The target is the small subunit of bacterial acetolactate synthase.

Target sequence: MSETPNQSVLRLTVKNHPGVMSHVCGLFTRRSYNLEGIMVRPLQRTKSEHSRMWLLVNEEDKLEQIISQTSKLVDVMDVEQHAVAGSVFEETDGFFGG

Starting nanobody sequence, numbered sequentially along the chain: QVQLVESGGGLVQPGGSLRLSCAASGFTFKHTMMTWVRQAPGKGPEWIAVIDVNGNTERTDSTKGRFTISRDNAKNTLYLQMTSLKPEDTALYYCAKDYTFDGRFKYRGPGTQVTVSS

In silico complex, binder last:
């Protein structure tokens, strides 16, 4: 049995609408899939109404399924899987006491 | 090893049409929002249109429905259908992904030139 789960970062681009964060978190709750970290920042463009979200997740058997379901949520414009290395979660680790 | 390669540009008369293509590789295209951007001589880059993973699109006001972005996920290809072309549409057109906080894209292709002239 693994004692140290592998992790991934799901990077989303979303419309910056009220409730989009709740929709993402609600999906993970309904699927009993833990979010180990979440960061959201607005994207700067002259007319941009988009935000970027980063979701830290453990790699579990249902990961591909949750990625597919996340991509189908209203206001979610893309979902990419990235490594934890070089991510905001790794880069801020020392800030939060790592 | 992200690669984006545009094609379909050229010289066209005002009122004409062109269809641009962008061949993509090195990433999961179907999960990726894709963008067309143009850069006219002496001007900064201007995003034109974006298409999300569900096929929903957003377009810049300056083209007012004359340009239609689309995608074919089976072929990993992004398209821009341009109609009613005007001289002000003359620019280098490129596809891009990974919009950054400073208004640039992390990955873009080399672009295809569109020139609209009498």
């Amino acid at each position: 049995m693994s004692e140290t789960p592998n992790q991934s970062v799901l990077r989303l681009t979303v419309k910056n609408h009220p409730g989009v964060m709740s929709h993402v978190c609600g999906l993970f709750t309904r699927r009993s899939y833990n979010l180990e970290g979440i960061m959201v920042r607005p994207l700067q463009r002259t007319k941009s109404e988009h935000s970027r979200m980063w979701l830290l997740v453990n790699e579990e058997d249902k990961l591909e399924q949750i990625i597919s379901q996340t991509s189908k949520l209203v206001d979610v414009m893309d979902v990419e899987q990235h490594a934890v290395a070089g991510s905001v979660f790794e880069e801020t680790d020392g800030f939060f006491g790592g | 090893q992200v690669q984006l390669v545009e094609s379909g540009g050229g010289l066209v008369q005002p009122g004409g049409s062109l269809r641009l293509s962008c061949a993509a590789s090195g990433f999961t295209f179907k999960h990726t929002m894709m963008t067309w951007v143009r850069q006219a001589p002496g001007k900064g880059p201007e995003w034109i249109a974006v298409i999300d993973v569900n096929g929903n699109t957003e377009r810049t006001d300056s083209t007012k429905g004359r340009f239609t972005i689309s995608r074919d996920n089976a072929k990993n290809t992004l398209y821009l259908q341009m109609t009613s072309l005007k001289p002000e549409d003359t620019a280098l057109y490129y596809c891009a992904k990974d919009y950054t906080f400073d208004g640039r894209f992390k990955y873009r292709g080399p672009g295809t030139q569109v020139t609209v002239s009498s």

All structures and outcomes come from comparing computed models, and none is measured.

## Trial 1: D52R

The change D52R replaces a CDR2 aspartate that rests against target M77. The variant is predicted to lose affinity, so the starting design remains the running best. No reliable pose is obtained, which leaves the contacts of R52 unknown. Its greater length, its reversed charge or both may be responsible.

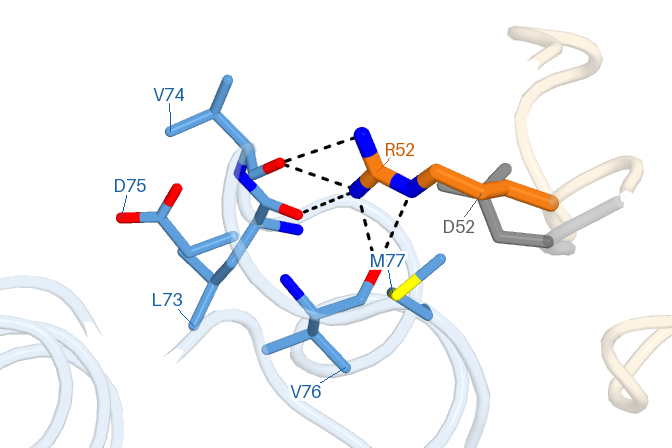
D52R beside target L73, V74, D75, V76 and M77, with the old side chain in gray, the new one in orange and target residues in blue. These views use one predicted model apiece and draw its polar contacts as dashes; the text counts only contacts that most of the models share.

## Trial 2: M33N

M33N alters a CDR1 methionine that lies against target T13, M77 and D78. Predicted binding deteriorates, and methionine stays. The complex is too uncertain to assign new contacts, but a short, polar asparagine probably cannot cover the surface that the flexible, nonpolar methionine does.

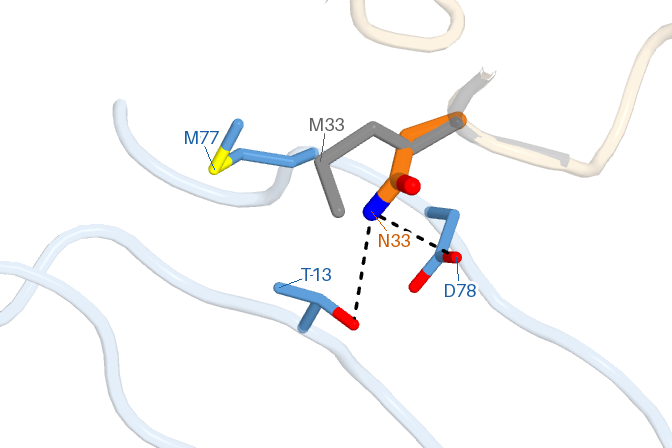
M33N with target T13, M77 and D78.

## Trial 3: N54Q

N54Q lengthens a CDR2 side chain that only grazes target S71, K72, L73 and V76. The binder bearing it is expected to hold the target better than the running best, and the change is carried forward. Q54 forms hydrogen bonds to the backbone of target L73 and V76. The extra methylene likely brings the amide within reach of this loop.

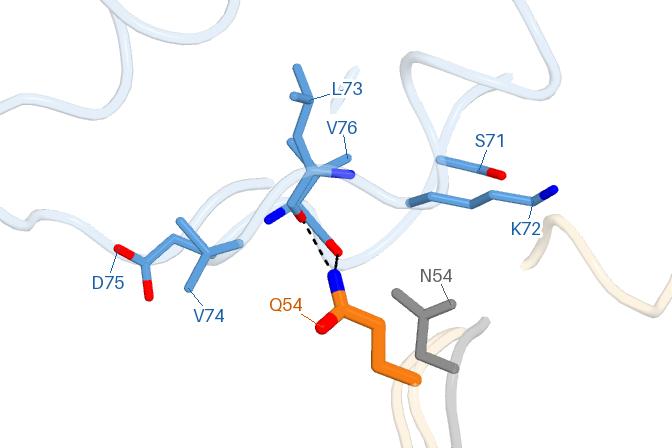
N54Q with target residues S71 through V76.

## Trial 4: Q54M

Q54M replaces the binder amide that bonds to the backbone of target L73 and V76 with a thioether. The variant is predicted to lose a great deal of affinity, and Q54 is retained. M54 cannot be placed with confidence. Methionine has about the reach of glutamine but cannot donate a side-chain hydrogen bond, which suggests that length alone is insufficient.

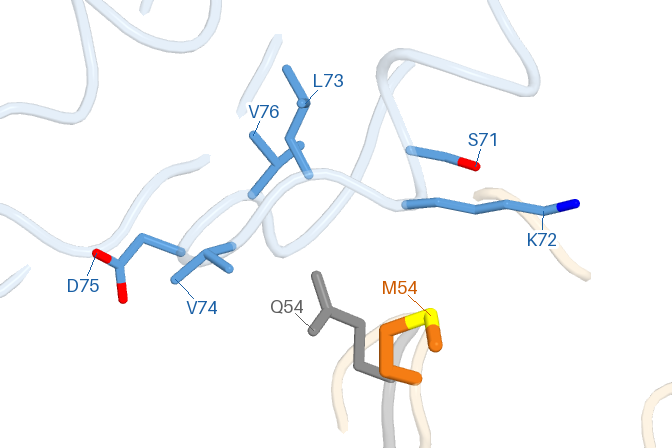
Q54M with target residues S71 through V76.

## Trial 5: D52N

D52N removes the charge from the binder aspartate next to target M77 while nearly preserving its shape. Modelled binding weakens, so the change is dropped. The pose is too doubtful to interpret. Because size hardly differs, the negative charge appears to matter, perhaps through attraction to nearby target K15, although no such salt bridge is established.

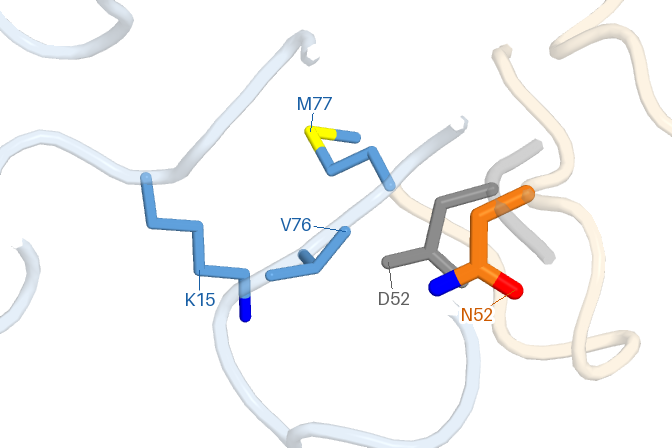
D52N with target K15, V76 and M77.

## Trial 6: D52E

D52E keeps the charge of the binder residue that touches target M77 and extends it by a methylene. This binder is predicted to stick to the target far worse than the running best, which keeps D52. No dependable geometry emerges. Charge alone seems inadequate, and the carboxylate may need to sit close to the binder's backbone.

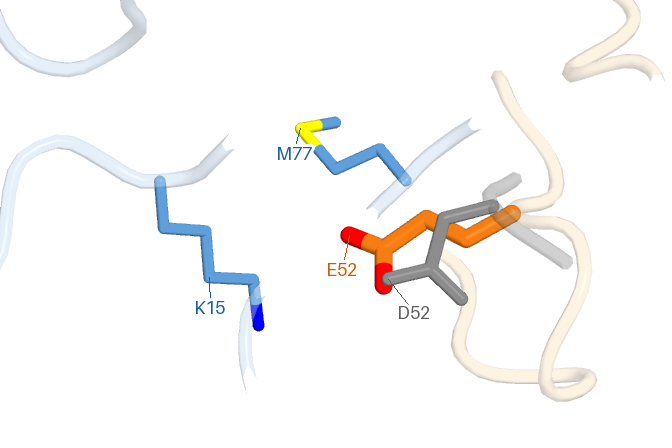
D52E with target K15 and M77.

## Trial 7: Q54D

Q54D puts a short acid in place of the binder glutamine that bonds to the backbone of target L73 and V76. The variant is expected to suffer a large loss of affinity and is set aside. Its contacts are unresolved. Aspartate lacks both the reach and the donor group of glutamine, and its charge would plausibly be unfavorable near backbone carbonyls.

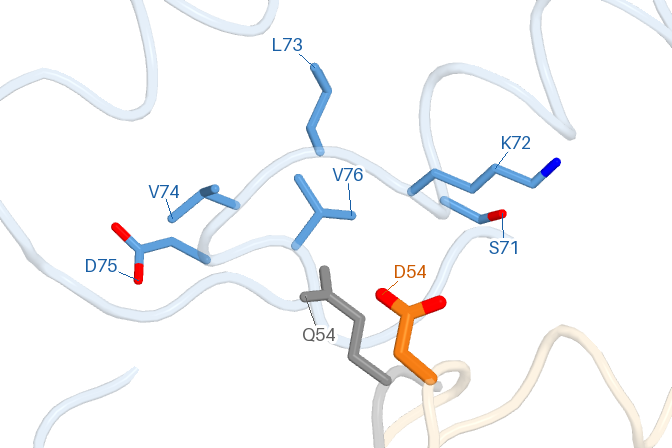
Q54D with target residues S71 through V76.

## Trial 8: G103A

G103A adds a methyl group to a CDR3 glycine in marginal contact with target R45. Computed binding deteriorates, and glycine is kept. A103 makes no lasting contact, while binder Y99 loses its packing against target R45 and binder F101 loses target R41. These indirect losses suggest that glycine permits a loop conformation that alanine disfavors.

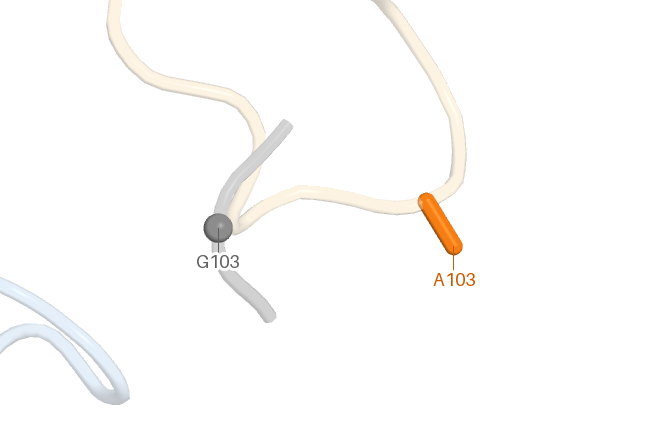
G103A, with the old binder laid onto the new pose and no target residue close enough to be drawn.

## Trial 9: V53A

V53A trims a CDR2 valine that contacts target S71, M77 and D78 and shares a backbone hydrogen bond with M77. The binder bearing it is predicted to hold the target about as well as the running best, which retains V53.

A53 keeps the backbone bond but gives up the packing. Meanwhile, binder H31 gains contact with target S68, and binder Q54 with target K72. These gains may offset the loss, or the backbone bond may be the main contribution of this position.

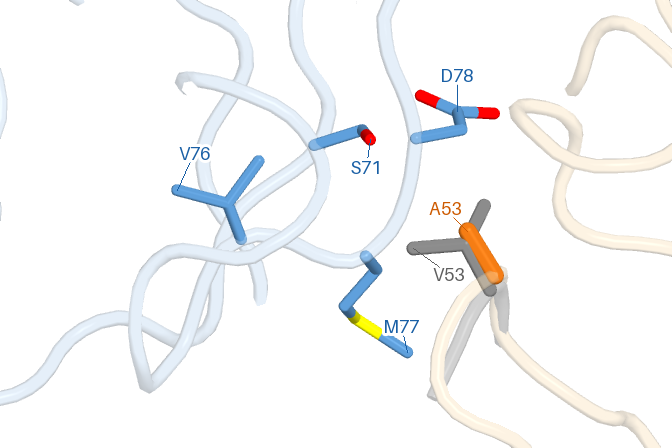
V53A with target S71, V76, M77 and D78.

## Trial 10: F101T

F101T removes a CDR3 ring that lies against target R41, L43 and W54. The variant is predicted to keep roughly the affinity of the running best and is not adopted. T101 contacts only target L43, and binder E58 is no longer close to the like charge of target E49. Either the ring adds little in this setting, or reduced repulsion compensates for its loss.

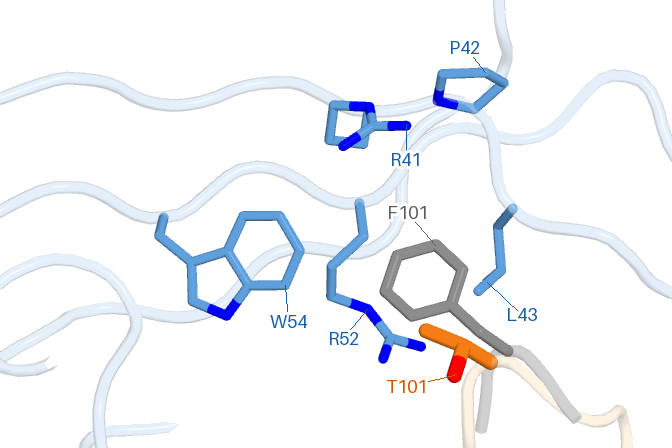
F101T with target R41, P42, L43, R52 and W54.

## Trial 11: D52L

D52L substitutes a nonpolar side chain for the binder aspartate beside target M77. Predicted binding deteriorates sharply, and D52 stays. There is no trustworthy pose to inspect. Leucine might seem a natural partner for methionine, but together with the arginine, asparagine and glutamate variants, it points to a need for both short length and negative charge.

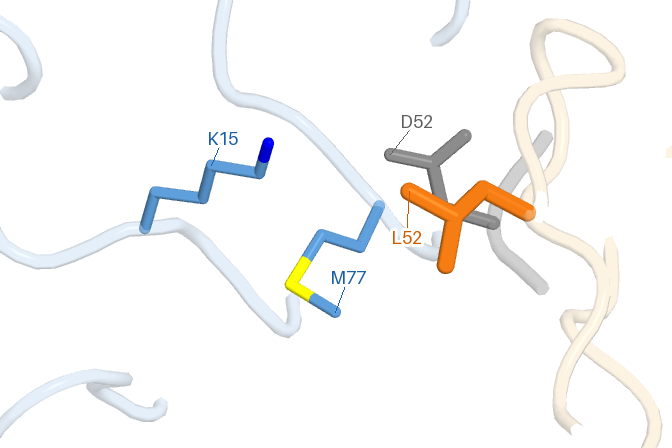
D52L with target K15 and M77.

## Trial 12: H31Y

H31Y enlarges a CDR1 residue whose contact is a backbone-to-backbone hydrogen bond with target V79. The binder bearing it is expected to stick better than the running best, and the change is carried forward with N54Q.

Y31 preserves the backbone bond, settles against target I67, S68 and S71, and forms a hydrogen bond to target E64. The larger ring probably covers helix surface that histidine leaves unused, while placing a hydroxyl within reach of the carboxylate.

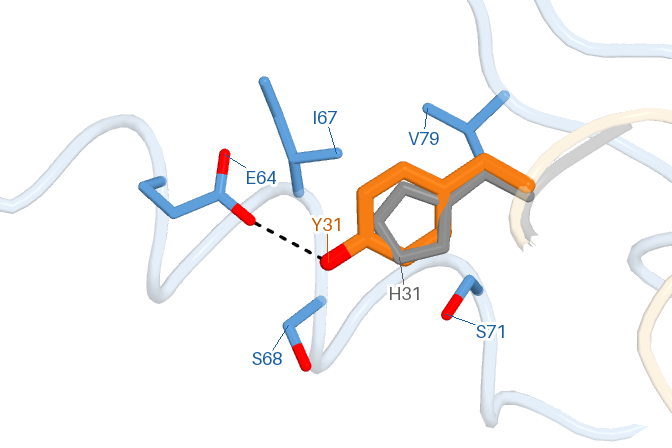
H31Y with target E64, I67, S68, S71 and V79.

## Trial 13: F101G

F101G deletes the binder side chain that contacts target R41, L43 and W54. The variant is predicted to have about the affinity of the running best, which keeps F101. G101 merely brushes target Q44, but binder Y99 gains a hydrogen bond to the backbone of that residue. A more flexible loop may thus recover what the ring provides.

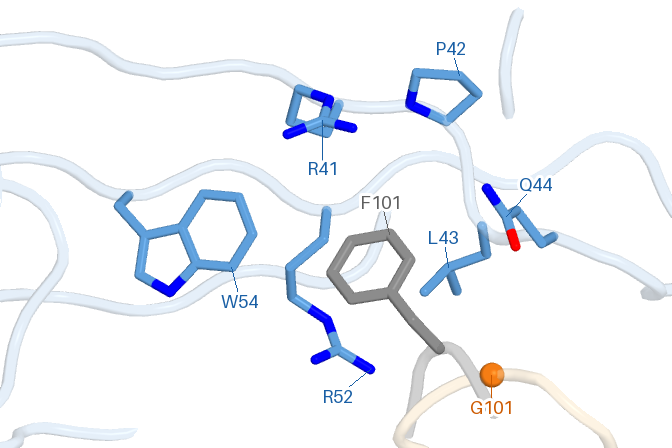
F101G with target R41, P42, L43, Q44, R52 and W54.

## Trial 14: E58S

E58S shortens a CDR2 glutamate that forms a hydrogen bond to target H50 and sits near the like charge of target E49. Modelled binding declines, and E58 is retained. S58 has no stable target contact, and the packing of binder Y99 on target R45 and of binder F101 on target R41 disappears. The bond to H50 likely outweighs any repulsion and may help keep CDR3 seated.

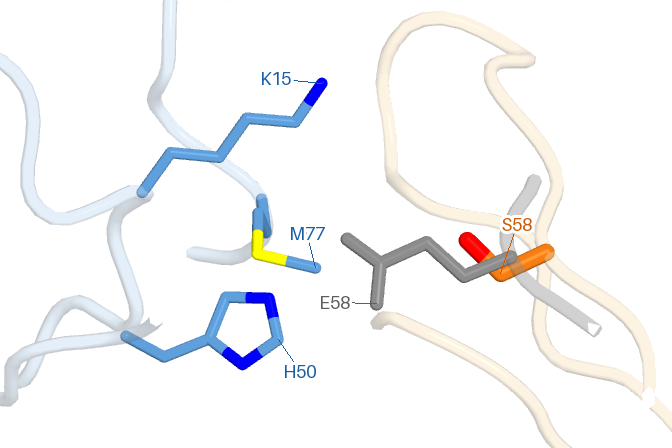
E58S with target K15, H50 and M77.

## Trial 15: Y99F

Y99F removes the hydroxyl from a CDR3 tyrosine that leans on target R45 and bonds through its backbone to target R52. The resulting binder is predicted to hold the target better than the running best, and the change joins H31Y and N54Q.

F99 keeps the backbone bond but leaves R45. Binder T100 now contacts target L43, and binder F101 shifts from target R41 and W54 to H50 and M77. Since F99 gains no contact itself, the benefit probably comes from this rearrangement of the loop.

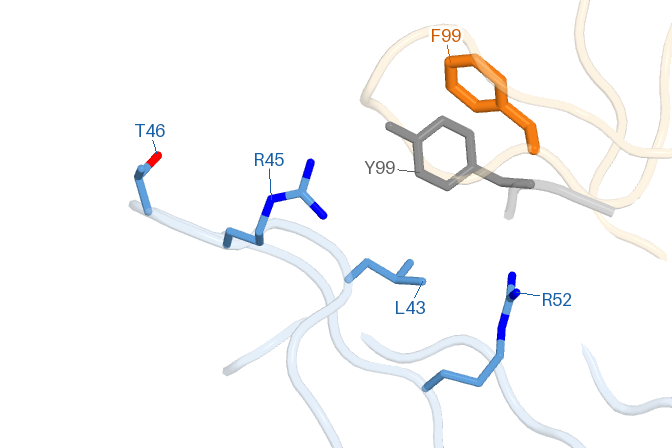
Y99F with target L43, R45, T46 and R52.

## Trial 16: M33N

M33N, now made alongside H31Y, N54Q and Y99F, again replaces the binder methionine that spans target T13, M77 and D78. The variant is predicted to lose affinity, and M33 stays.

N33 touches and hydrogen-bonds to D78 but no longer reaches T13 or M77. CDR3 also moves: T100 loses target L43, F101 trades target H50 and M77 for R41 and R52, and F99 meets target R45. The new polar bond apparently cannot replace the broader packing of methionine, in agreement with trial 2.

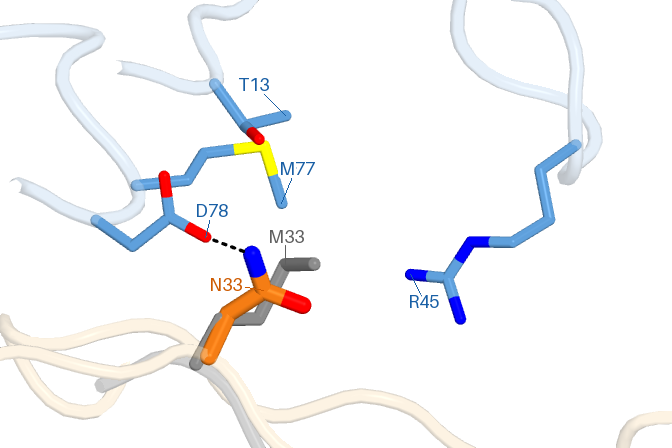
M33N with target T13, R45, M77 and D78.

## Trial 17: N56R

N56R places a long, positive side chain at a CDR2 position with no persistent target contact. Predicted binding remains comparable, and the running best keeps N56. R56 forms hydrogen bonds to the backbone of target V74 and V76, so contacts alone do not explain the outcome. The cost of desolvating and ordering an arginine may cancel the gain.

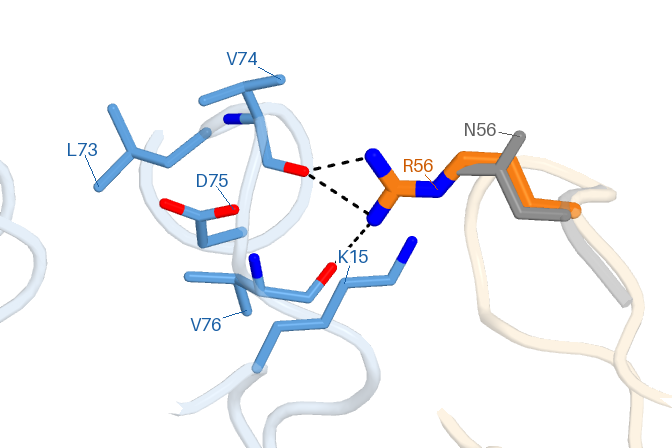
N56R with target K15, L73, V74, D75 and V76.

## Trial 18: F101G

F101G is repeated with F99 present, where the binder's F101 ring lies against target L43, Q44, H50 and M77. This binder is expected to stick worse than the running best, and F101 is kept.

G101 only skims target R45 and T46, and binder T100 loses target L43. The same change is neutral in trial 13, whose background differs only at position 99. Y99F therefore appears to make the ring matter, perhaps by relocating it or by removing a hydroxyl that could compensate for its absence.

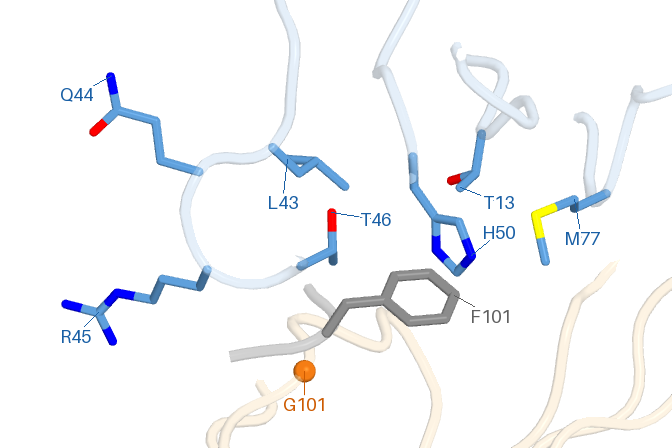
F101G with target T13, L43, Q44, R45, T46, H50 and M77.

## The final design

The overall best design carries H31Y, N54Q and Y99F. It is predicted to bind far better than the starting design, with moderate confidence in the modelled interface.

Final sequence: QVQLVESGGGLVQPGGSLRLSCAASGFTFKYTMMTWVRQAPGKGPEWIAVIDVQGNTERTDSTKGRFTISRDNAKNTLYLQMTSLKPEDTALYYCAKDFTFDGRFKYRGPGTQVTVSS

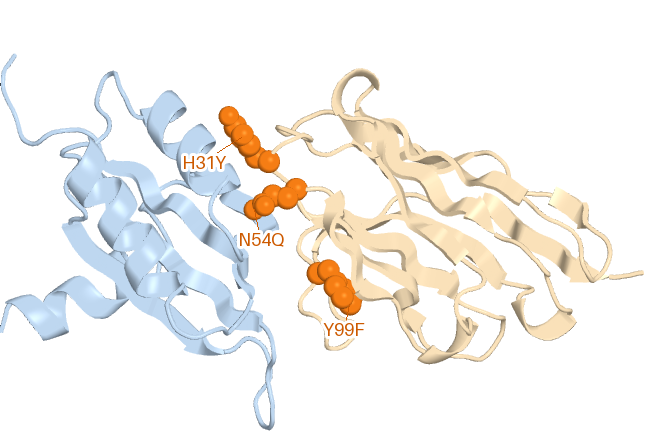
The whole final complex, with the target in pale blue, the binder in pale orange and the side chains that differ from the start as orange spheres.

## What the predictions favor

The modelled interface centers on the target strand from M77 to E80. Binder residues 31 and 53 bond to its backbone, while M33, D52 and V53 gather around target M77. The predictions favor tyrosine at 31 to cover the adjacent helix, a long nonpolar side chain at 33, a short acid at 52, and at 54 an amide long enough to reach the backbone of target L73 and V76. Glutamate at 58 supplies a bond to target H50. Binder K97 and D98 form salt bridges with target E80 and R11, respectively, although no trial tests them.

In CDR3, the predictions favor phenylalanine at both 99 and 101, with glycine at 103. Alanine at 53 and arginine at 56 are tolerated without clear benefit. The changes most to avoid are glutamate or leucine at 52 and methionine or aspartate at 54. Smaller predicted losses follow arginine or asparagine at 52, asparagine at 33, serine at 58, alanine at 103, and glycine at 101 once F99 is in place.